# An antibody Fv against a PriB/PriC domain protein

The target was a primosomal replication protein PriB/PriC domain protein from Gammaproteobacteria.

Target sequence: MRLDQIQQMIDKYVEAELAVLEGKSITFNGRNVTRENLAEIRKGREYWEERLSKVQRQQAHQNASGRFKLVRF

Starting Fv, with each chain numbered sequentially: VH: EVQLQQSGTVLARPGTSVKMSCKASGYTSTNQMIHWVKQRPGQGLEWIGSILPELGEANYKQKFKGKAKLTAVTSASTAYMEVNSLTNEDSAVYYCTREDSDTFTLYWGQGTLVTVSA VL: DIQMTQTTSSLSASLGDRVTIGCRASQDISNYLNWYQQKPDGAVRLLIYYASNLASGVPSRFSGSGSGTHFSLTISNLEQEDIGTYFCHQDYELPLTFGSGTKLEIK

Structure prediction before any mutation:
């Protein structure tokens, strides 16, 4: 997946996380989610963040051919 | 190694629905994307959609929105696909696949044959 | 959607031959190109990922090359077990798309 598509997924989960932390009940992919679903929403954000990190490392390795490295703090 | 066991052959009439299953075994990690792929006889492979089972997040190729429905039961390590309003065009082998956590490449189930005939 | 094209639909070769199967993407997909083998019984396995990386457990006689829009799979020293259909696959963007396949037969 392209990095911009992965980032769009991260943004979607961040938006959902913020909404339920404010006490809202929202529809997320046809499912009603609330603060009770916070852990599930965070797992989704972490999945996409981990995917972003892995794809960035893969691209940095290939683009550099000369040892360019992606550093993540 | 992950094993994907798909449900058996379906013979169906036009206008009905079919729900098929895909059970992961041999490893219990549940937070990997499941993709469904259609193959008609003598045709190539066509992506239907994907689901992230723990969250129920599903994405569909446009032509399959409203036609296919992806669900999952994480406690059973099982994903499901339902295809509605069956026509002859839906006669195919349907594969479930699971992403590798590092390469995002696909482990494939054995396929489910669906035959739709009057 | 990204169209993946395999212009050779079938290929007949002898044991020990070297064969090359091509795949073209309708746009630059970088190295997001994988090769899958479908056996006659329908079983599918990964051969090559990210254009050129050999998948675990796959014999070294399989190799992949290319980047951007043109890719190839090479099978050297062809063996009887290599019978099947070979698909290229892009995972650069959704929807995922596949080549139409190249069926390999042994004379």
């Amino acid at each position: 997946m392209r990095l911009d598509q992965i980032q769009q997924m991260i943004d979607k989960y961040v938006e959902a996380e913020l909404a339920v932390l404010e006490g809202k009940s929202i529809t997320f992919n046809g499912r009603n989610v609330t603060r009770e679903n916070l852990a599930e929403i965070r797992k989704g954000r972490e999945y996409w963040e981990e995917r972003l990190s892995k794809v960035q490392r893969q691209q940095a390795h290939q683009n550099a051919s000369g040892r360019f490295k992606l550093v993540r703090f | 190694e992950v094993q994907l066991q798909q449900s058996g052959t379906v013979l169906a009439r036009p206008g009905t629905s079919v729900k098929m299953s895909c059970k992961a075994s041999g490893y219990t990690s549940t937070n990997q994307m499941i993709h469904w792929v259609k193959q008609r006889p003598g045709q190539g492979l066509e992506w239907i959609g994907s689901i992230l089972p723990e969250l129920g997040e599903a994405n569909y190729k446009q032509k399959f929105k409203g036609k296919a429905k992806l669900t999952a039961v994480t406690s059973a390590s099982t994903a499901y696909m339902e295809v509605n309003s069956l026509t002859n065009e839906d006669s195919a082998v349907y594969y479930c696949t699971r992403e590798d956590s590092d390469t995002f490449t696909l482990y494939w189930g054995q396929g489910t044959l669906v035959t739709v005939s009057a | 959607d990204i169209q993946m094209t395999q212009t050779t639909s079938s290929l007949s070769a002898s044991l020990g031959d070297r064969v090359t199967i091509g795949c073209r993407a309708s746009q630059d997909i970088s190295n997001y190109l994988n090769w899958y083998q479908q056996k006659p019984d329908g079983a599918v396995r990964l051969l090559i990922y990210y254009a050129s990386n050999l998948a675990s457990g796959v014999p070294s006689r399989f190799s992949g090359s290319g980047s951007g829009t043109h890719f190839s799979l090479t099978i050297s020293n062809l063996e009887q077990e290599d019978i099947g259909t070979y698909f290229c696959h892009q995972d650069y963007e959704l929807p995922l798309t596949f080549g139409s396949g190249t069926k390999l037969e042994i004379k």

All structures and binding effects described here were computed, not measured.

## The heavy-chain loops and the target's N-terminus

The first variant combined heavy-chain L55Q, E99I and D102Q. L55 had packed against target Y13, E40 and G44, E99 had bonded to target Y47 and R51, and D102 had paired with target K54. Predicted affinity was far lower, and no reliable pose emerged. Removing a hydrophobic contact and salt bridges together probably cost too much.

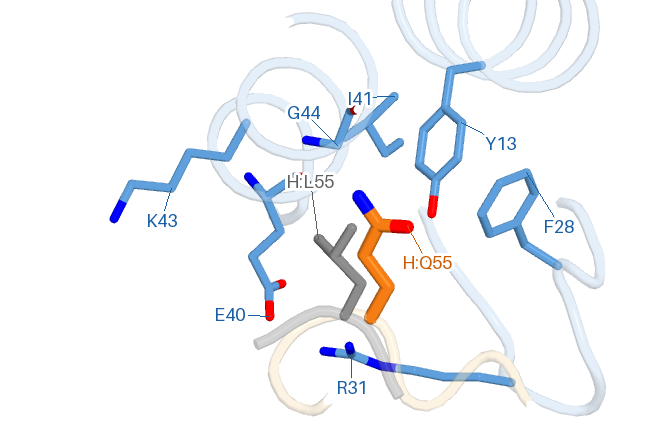
Heavy-chain L55Q, overlaid on the earlier pose near target Y13, E40 and G44, with the old side chain gray, the new one orange and target residues blue. In every panel, a dashed line is a polar contact in that particular model; the description keeps to bonds found in a majority of the models.

Light-chain Y92R replaced a tyrosine that lay against target R2 and bonded to it backbone to backbone. Predicted affinity was essentially unchanged. Arginine added a backbone bond to target M1 but brought a like charge near R2, effects that may have cancelled.

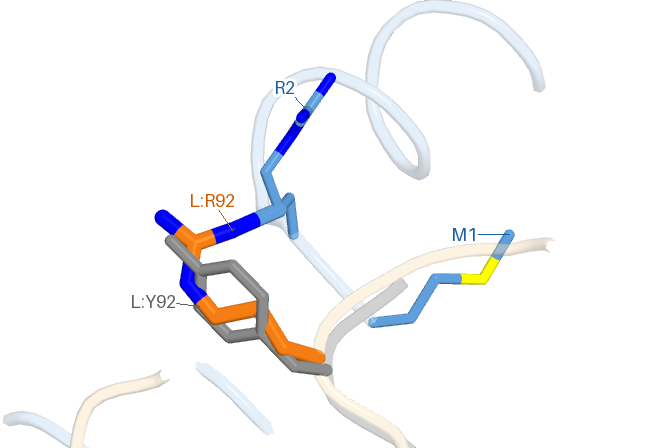
Light-chain Y92R beside target M1 and R2.

Heavy-chain E57L removed a glutamate that hydrogen-bonded to target Y13 and W48. The variant was comparable by the score. Leucine packed against target Y13, F28 and R31, apparently a fair exchange for the polar bonds, and the starting design remained the current lead.

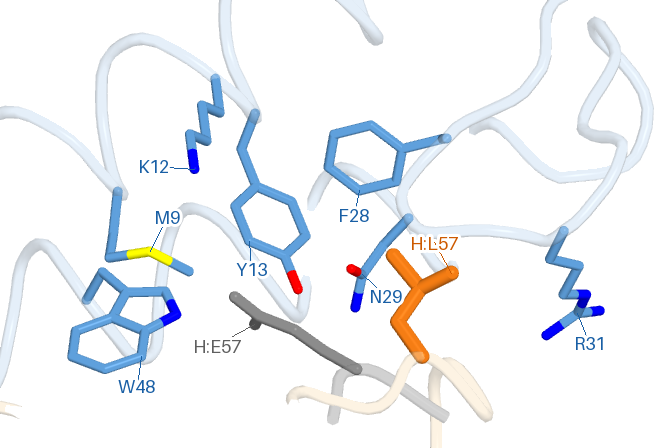
Heavy-chain E57L among target Y13, F28, R31 and W48.

Heavy-chain E54L came with light-chain L94V. The glutamate had formed a salt bridge with target K43, while the leucine had only grazed target M1 and Q5. This was a better predicted binder and became the current lead.

The pose shifted. Heavy-chain L54 packed against target E40 and I41 and made a backbone bond to R31, and heavy-chain N31 reached target Y13 and G44. Light-chain V94 rested on target M1 and bonded through its backbone to Q5. The new seating plausibly explained the gain, which neither edit could claim alone.

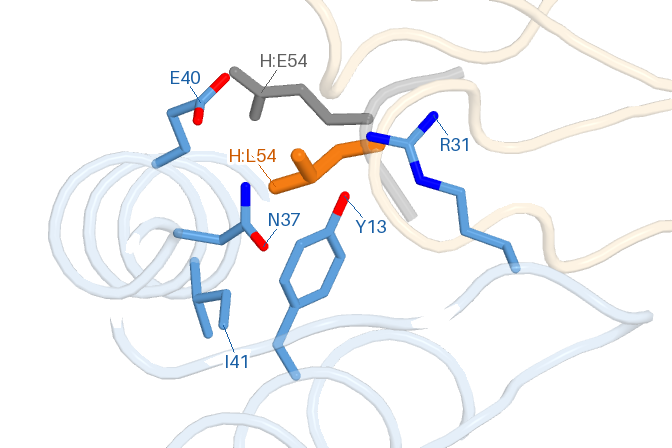
Heavy-chain E54L near target R31, E40 and I41, with the old binder overlaid on the new pose.

## The target's C-terminal helix and the heavy-chain contacts

Light-chain S30Y replaced a serine hydrogen-bonded to target Q62. Predicted affinity was higher, and the edit joined the current lead. Tyrosine packed against target Q59, Q62 and R67. Its light-chain neighbours engaged too, with D28 pairing with target R67, N31 meeting Q62 and Y32 meeting Q59. The larger side chain seemed to settle the whole loop against the helix.

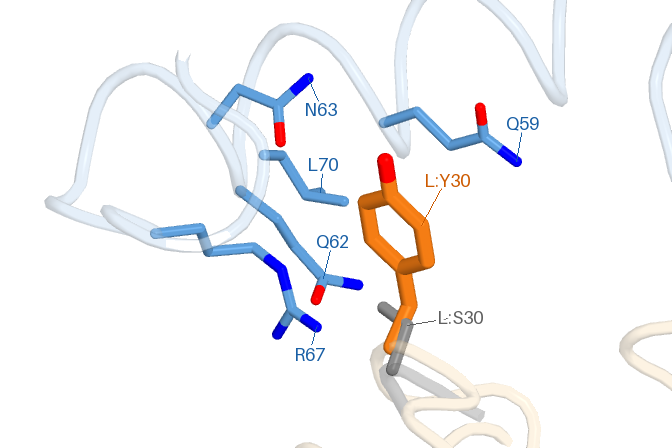
Light-chain S30Y beside target Q59, Q62 and R67.

Heavy-chain D102Q was then tried alone, at an aspartate that now scarcely reached target K54. Predicted affinity held steady, and the edit was not kept. Glutamine made a backbone bond to K54, and the negative charge appeared dispensable in this pose.

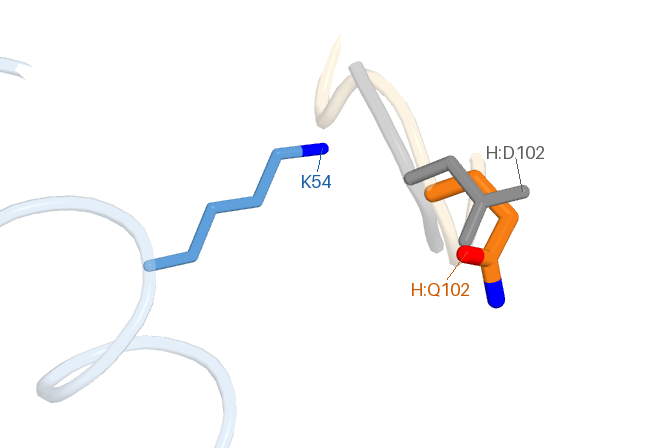
Heavy-chain D102Q beside target K54.

The next variant joined heavy-chain Q32S and L54V with light-chain Y30S. These positions had packed against target Y47, the E40–I41 pair and the Q59–R67 stretch, respectively. It was inferior by the score. Both heavy-chain replacements kept their partners, but light-chain S30 only brushed target Q62, and heavy-chain N31 lost target Y13. Reversing the previously favorable tyrosine edit was a likely contributor.

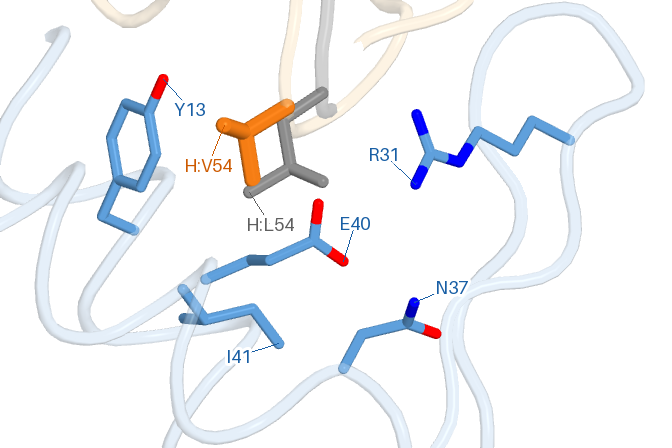
Heavy-chain L54V near target R31, E40 and I41.

Light-chain Y30F and E93D altered the tyrosine on target Q59, Q62 and R67 and a glutamate salt-bridged to target R2. A poorer predicted binder resulted. Aspartate kept the bridge and added a bond to target Q5, whereas phenylalanine made only marginal contact with Q62. This suggested that a ring without its hydroxyl suited the polar surface less well, although the edit was not isolated.

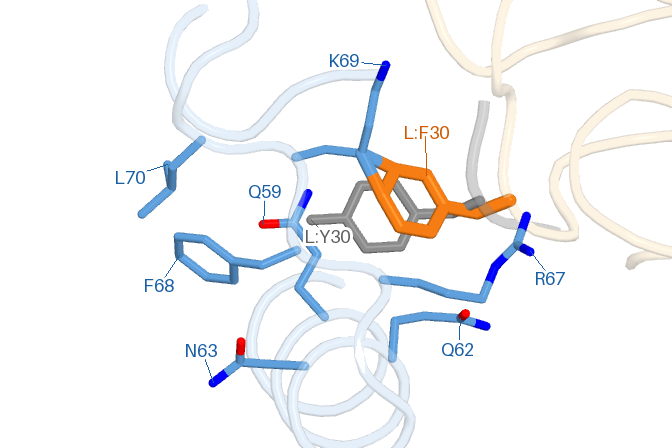
Light-chain Y30F near target Q59, Q62 and R67.

Heavy-chain L52Q and L54N accompanied light-chain Y30K. L52 had packed against target M9, Y13 and W48, L54 against E40 and I41, and Y30 against the C-terminal helix. Predicted affinity was lower. Heavy-chain Q52 gained hydrogen bonds to target Y13 and W48, but N54 left E40 and I41, and light-chain K30 hardly met the target. The new bonds apparently did not repay the lost packing.

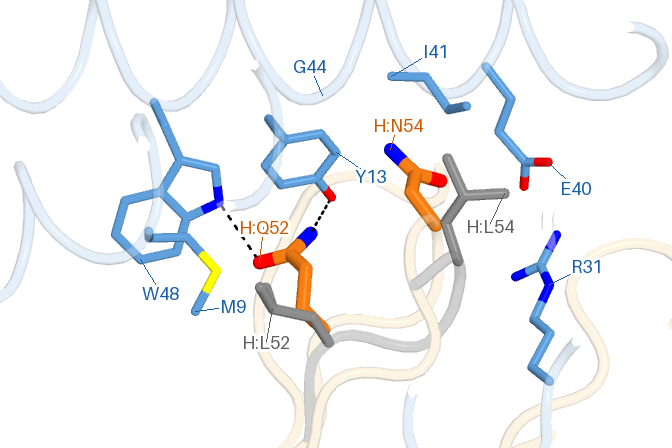
Heavy-chain L54N and L52Q among target M9, Y13, E40, I41 and W48.

## The aromatic patch and the light-chain loops

Heavy-chain L55I was combined with light-chain Y50E and Y92Q. The leucine had lain against target K12, Y13 and F28, Y50 against Q58 and Q62, and Y92 against M1 and R2. The variant was markedly inferior by the score. Isoleucine preserved its contacts, but light-chain E50 and Q92 kept only hydrogen bonds, to target Q58 and R2 respectively. Light-chain Y30 and Y32 also left target Q59, pointing to lost light-chain packing as the likelier cause.

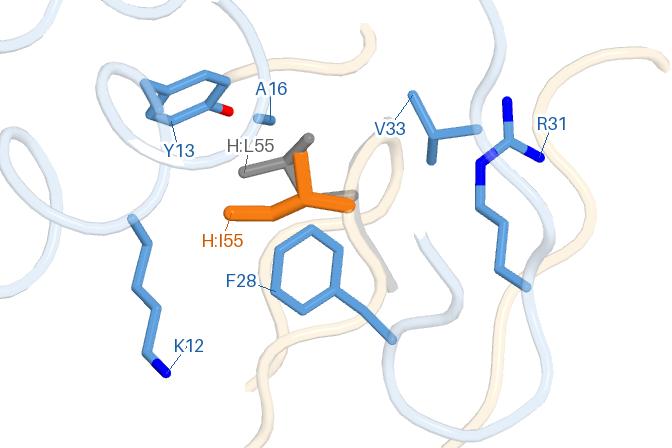
Heavy-chain L55I beside target K12, Y13 and F28.

Heavy-chain M33F and S101P came with light-chain V94T. M33 had touched target M1 and W48, S101 had skimmed Y47, and V94 had rested on M1. The combination was a poorer predicted binder. Heavy-chain F33 packed against target M9 and W48, proline stayed peripheral, and light-chain T94 bonded to target Q5. Neither F33 nor T94 packed against M1, and the light chain loosened at target Q59, either of which may have mattered.

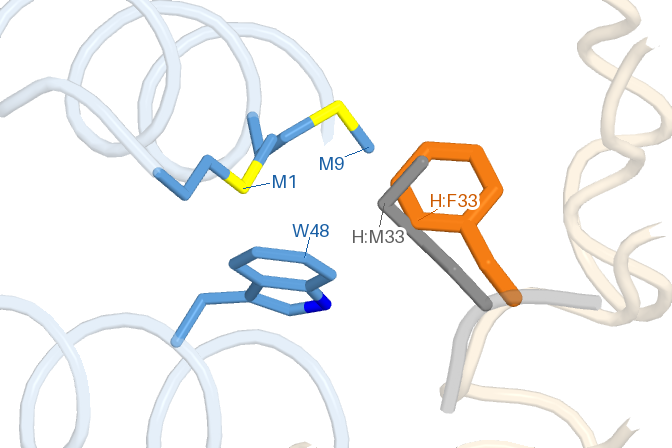
Heavy-chain M33F among target M1, M9 and W48.

Heavy-chain P53G, at a proline barely reaching target R31, was tested with light-chain N31V and V94L, whose original residues packed against target Q62 and M1. Predicted affinity was much lower. Glycine gained a backbone bond to R31 and leucine packed against target M1 and Q5, but light-chain V31 largely lost Q62, and D28 lost its bridge to target R67. A weakened hold on the helix, or glycine's flexibility, could have been responsible.

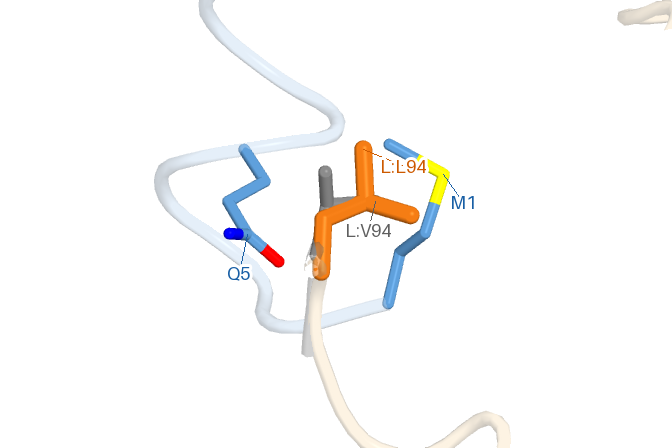
Light-chain V94L beside target M1 and Q5.

Heavy-chain D102E, on the fringe of target K54, was grouped with light-chain Y50I and E93Q. Y50 had engaged target Q58 and Q62, and E93 had paired with target R2. The result was a far poorer predicted binder. Heavy-chain E102 formed a salt bridge with K54, but light-chain I50 found no stable partner, Q93 exchanged its bridge for a hydrogen bond, and Y30 lost target Q59 and R67. The light-chain losses seemingly outweighed the new charge pair.

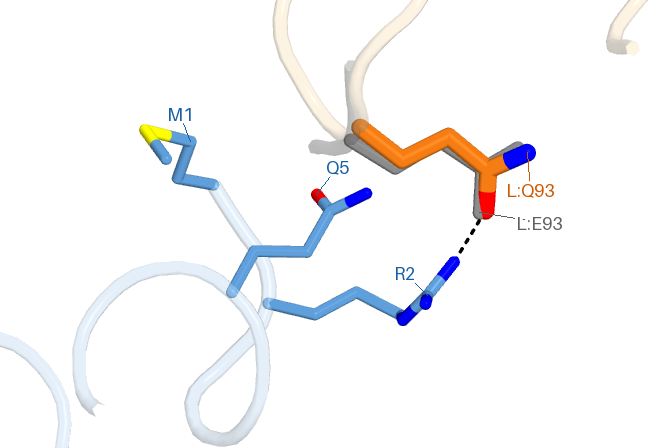
Light-chain E93Q near target M1, R2 and Q5.

## The surface around target Y47, W48 and I41

Heavy-chain Q32D replaced a glutamine lying against target Y47. The variant was level with the current lead by the score and was not adopted. Aspartate made no lasting contact, but heavy-chain F104 took up Y47 and T30 bonded to target E40, perhaps compensating.

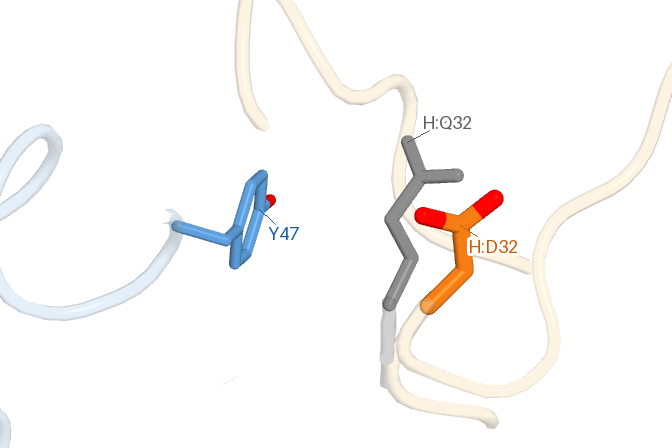
Heavy-chain Q32D near target Y47.

Heavy-chain M33L, S50Y and E57L were introduced together. M33 had packed against target M1 and W48, S50 had no steady partner, and E57 had leaned on target K12. This variant was superior by the score and became the current lead.

Heavy-chain L33 retained target W48, Y50 reached M9, and L57 packed against K12 and F28. Broader coverage of this largely hydrophobic patch was the probable benefit. E57L alone had made little difference in the earlier pose, and the individual contributions here remained unresolved.

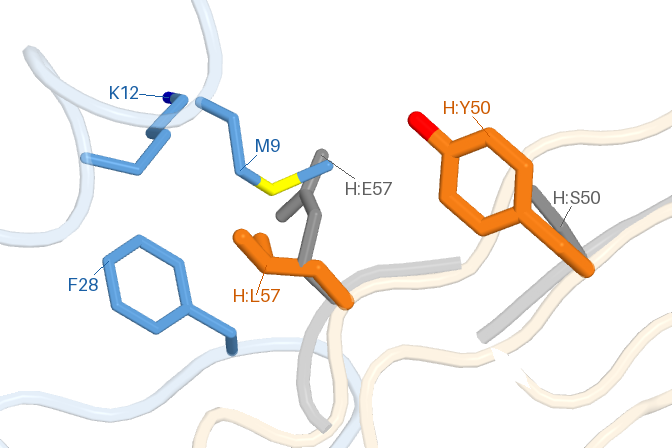
Heavy-chain E57L and S50Y beside target M9, K12 and F28.

Heavy-chain L54Y and light-chain V94G changed the leucine on target E40 and I41 and the valine on target M1 and Q5. Predicted affinity was sharply lower. Tyrosine kept the leucine's contacts, whereas glycine lost M1 and barely approached Q5. Removing the valine side chain was the more visible defect, though the bulkier ring might have disturbed heavy-chain N31 and L52, which both lost contacts.

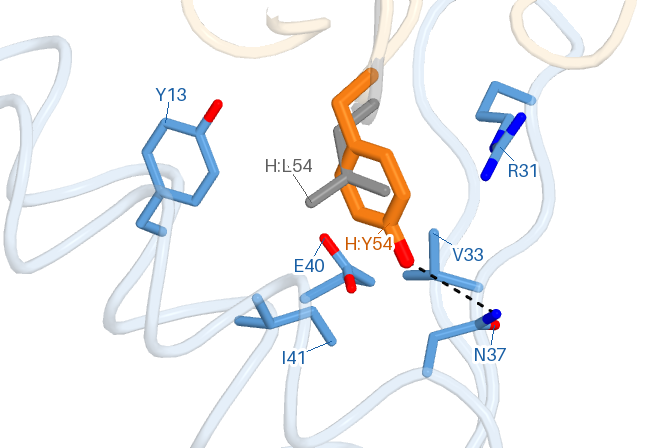
Heavy-chain L54Y near target R31, E40 and I41.

## The assembled interface

The best design carried heavy-chain M33L, S50Y, E54L and E57L with light-chain S30Y and L94V. It was a far better predicted binder than the start, with a confidently modelled interface.

Final sequence: VH: EVQLQQSGTVLARPGTSVKMSCKASGYTSTNQLIHWVKQRPGQGLEWIGYILPLLGLANYKQKFKGKAKLTAVTSASTAYMEVNSLTNEDSAVYYCTREDSDTFTLYWGQGTLVTVSA VL: DIQMTQTTSSLSASLGDRVTIGCRASQDIYNYLNWYQQKPDGAVRLLIYYASNLASGVPSRFSGSGSGTHFSLTISNLEQEDIGTYFCHQDYEVPLTFGSGTKLEIK

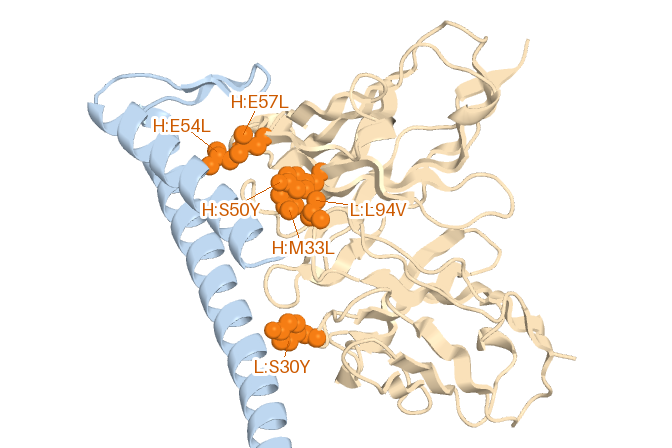
The final complex, with the target pale blue, the binder pale orange and side chains differing from the start as orange spheres.

The predictions favored hydrophobic heavy-chain side chains over target M9, Y13, F28, I41 and W48: leucines at 33, 52, 54, 55 and 57, and tyrosine at 50. Alongside these, heavy-chain N31 supplied hydrogen bonds, E99 paired with target R51, and F104 covered target Y47, R51 and K54.

In the light chain, they favored tyrosines at 30, 32 and 50 against target Q58, Q59 and Q62, where a residue could both pack and hydrogen-bond. Target M1 and R2 were held by backbone bonds from light-chain 91 and 92, an acid at 93 and a compact hydrophobic valine at 94.

Heavy-chain 32 and 102 and light-chain 92 each tolerated a single edit. The predictions argued against replacing light-chain Y30 or Y50, stripping the side chain from light-chain 94, or trading established packing for isolated polar bonds, although most of that evidence came from combined edits.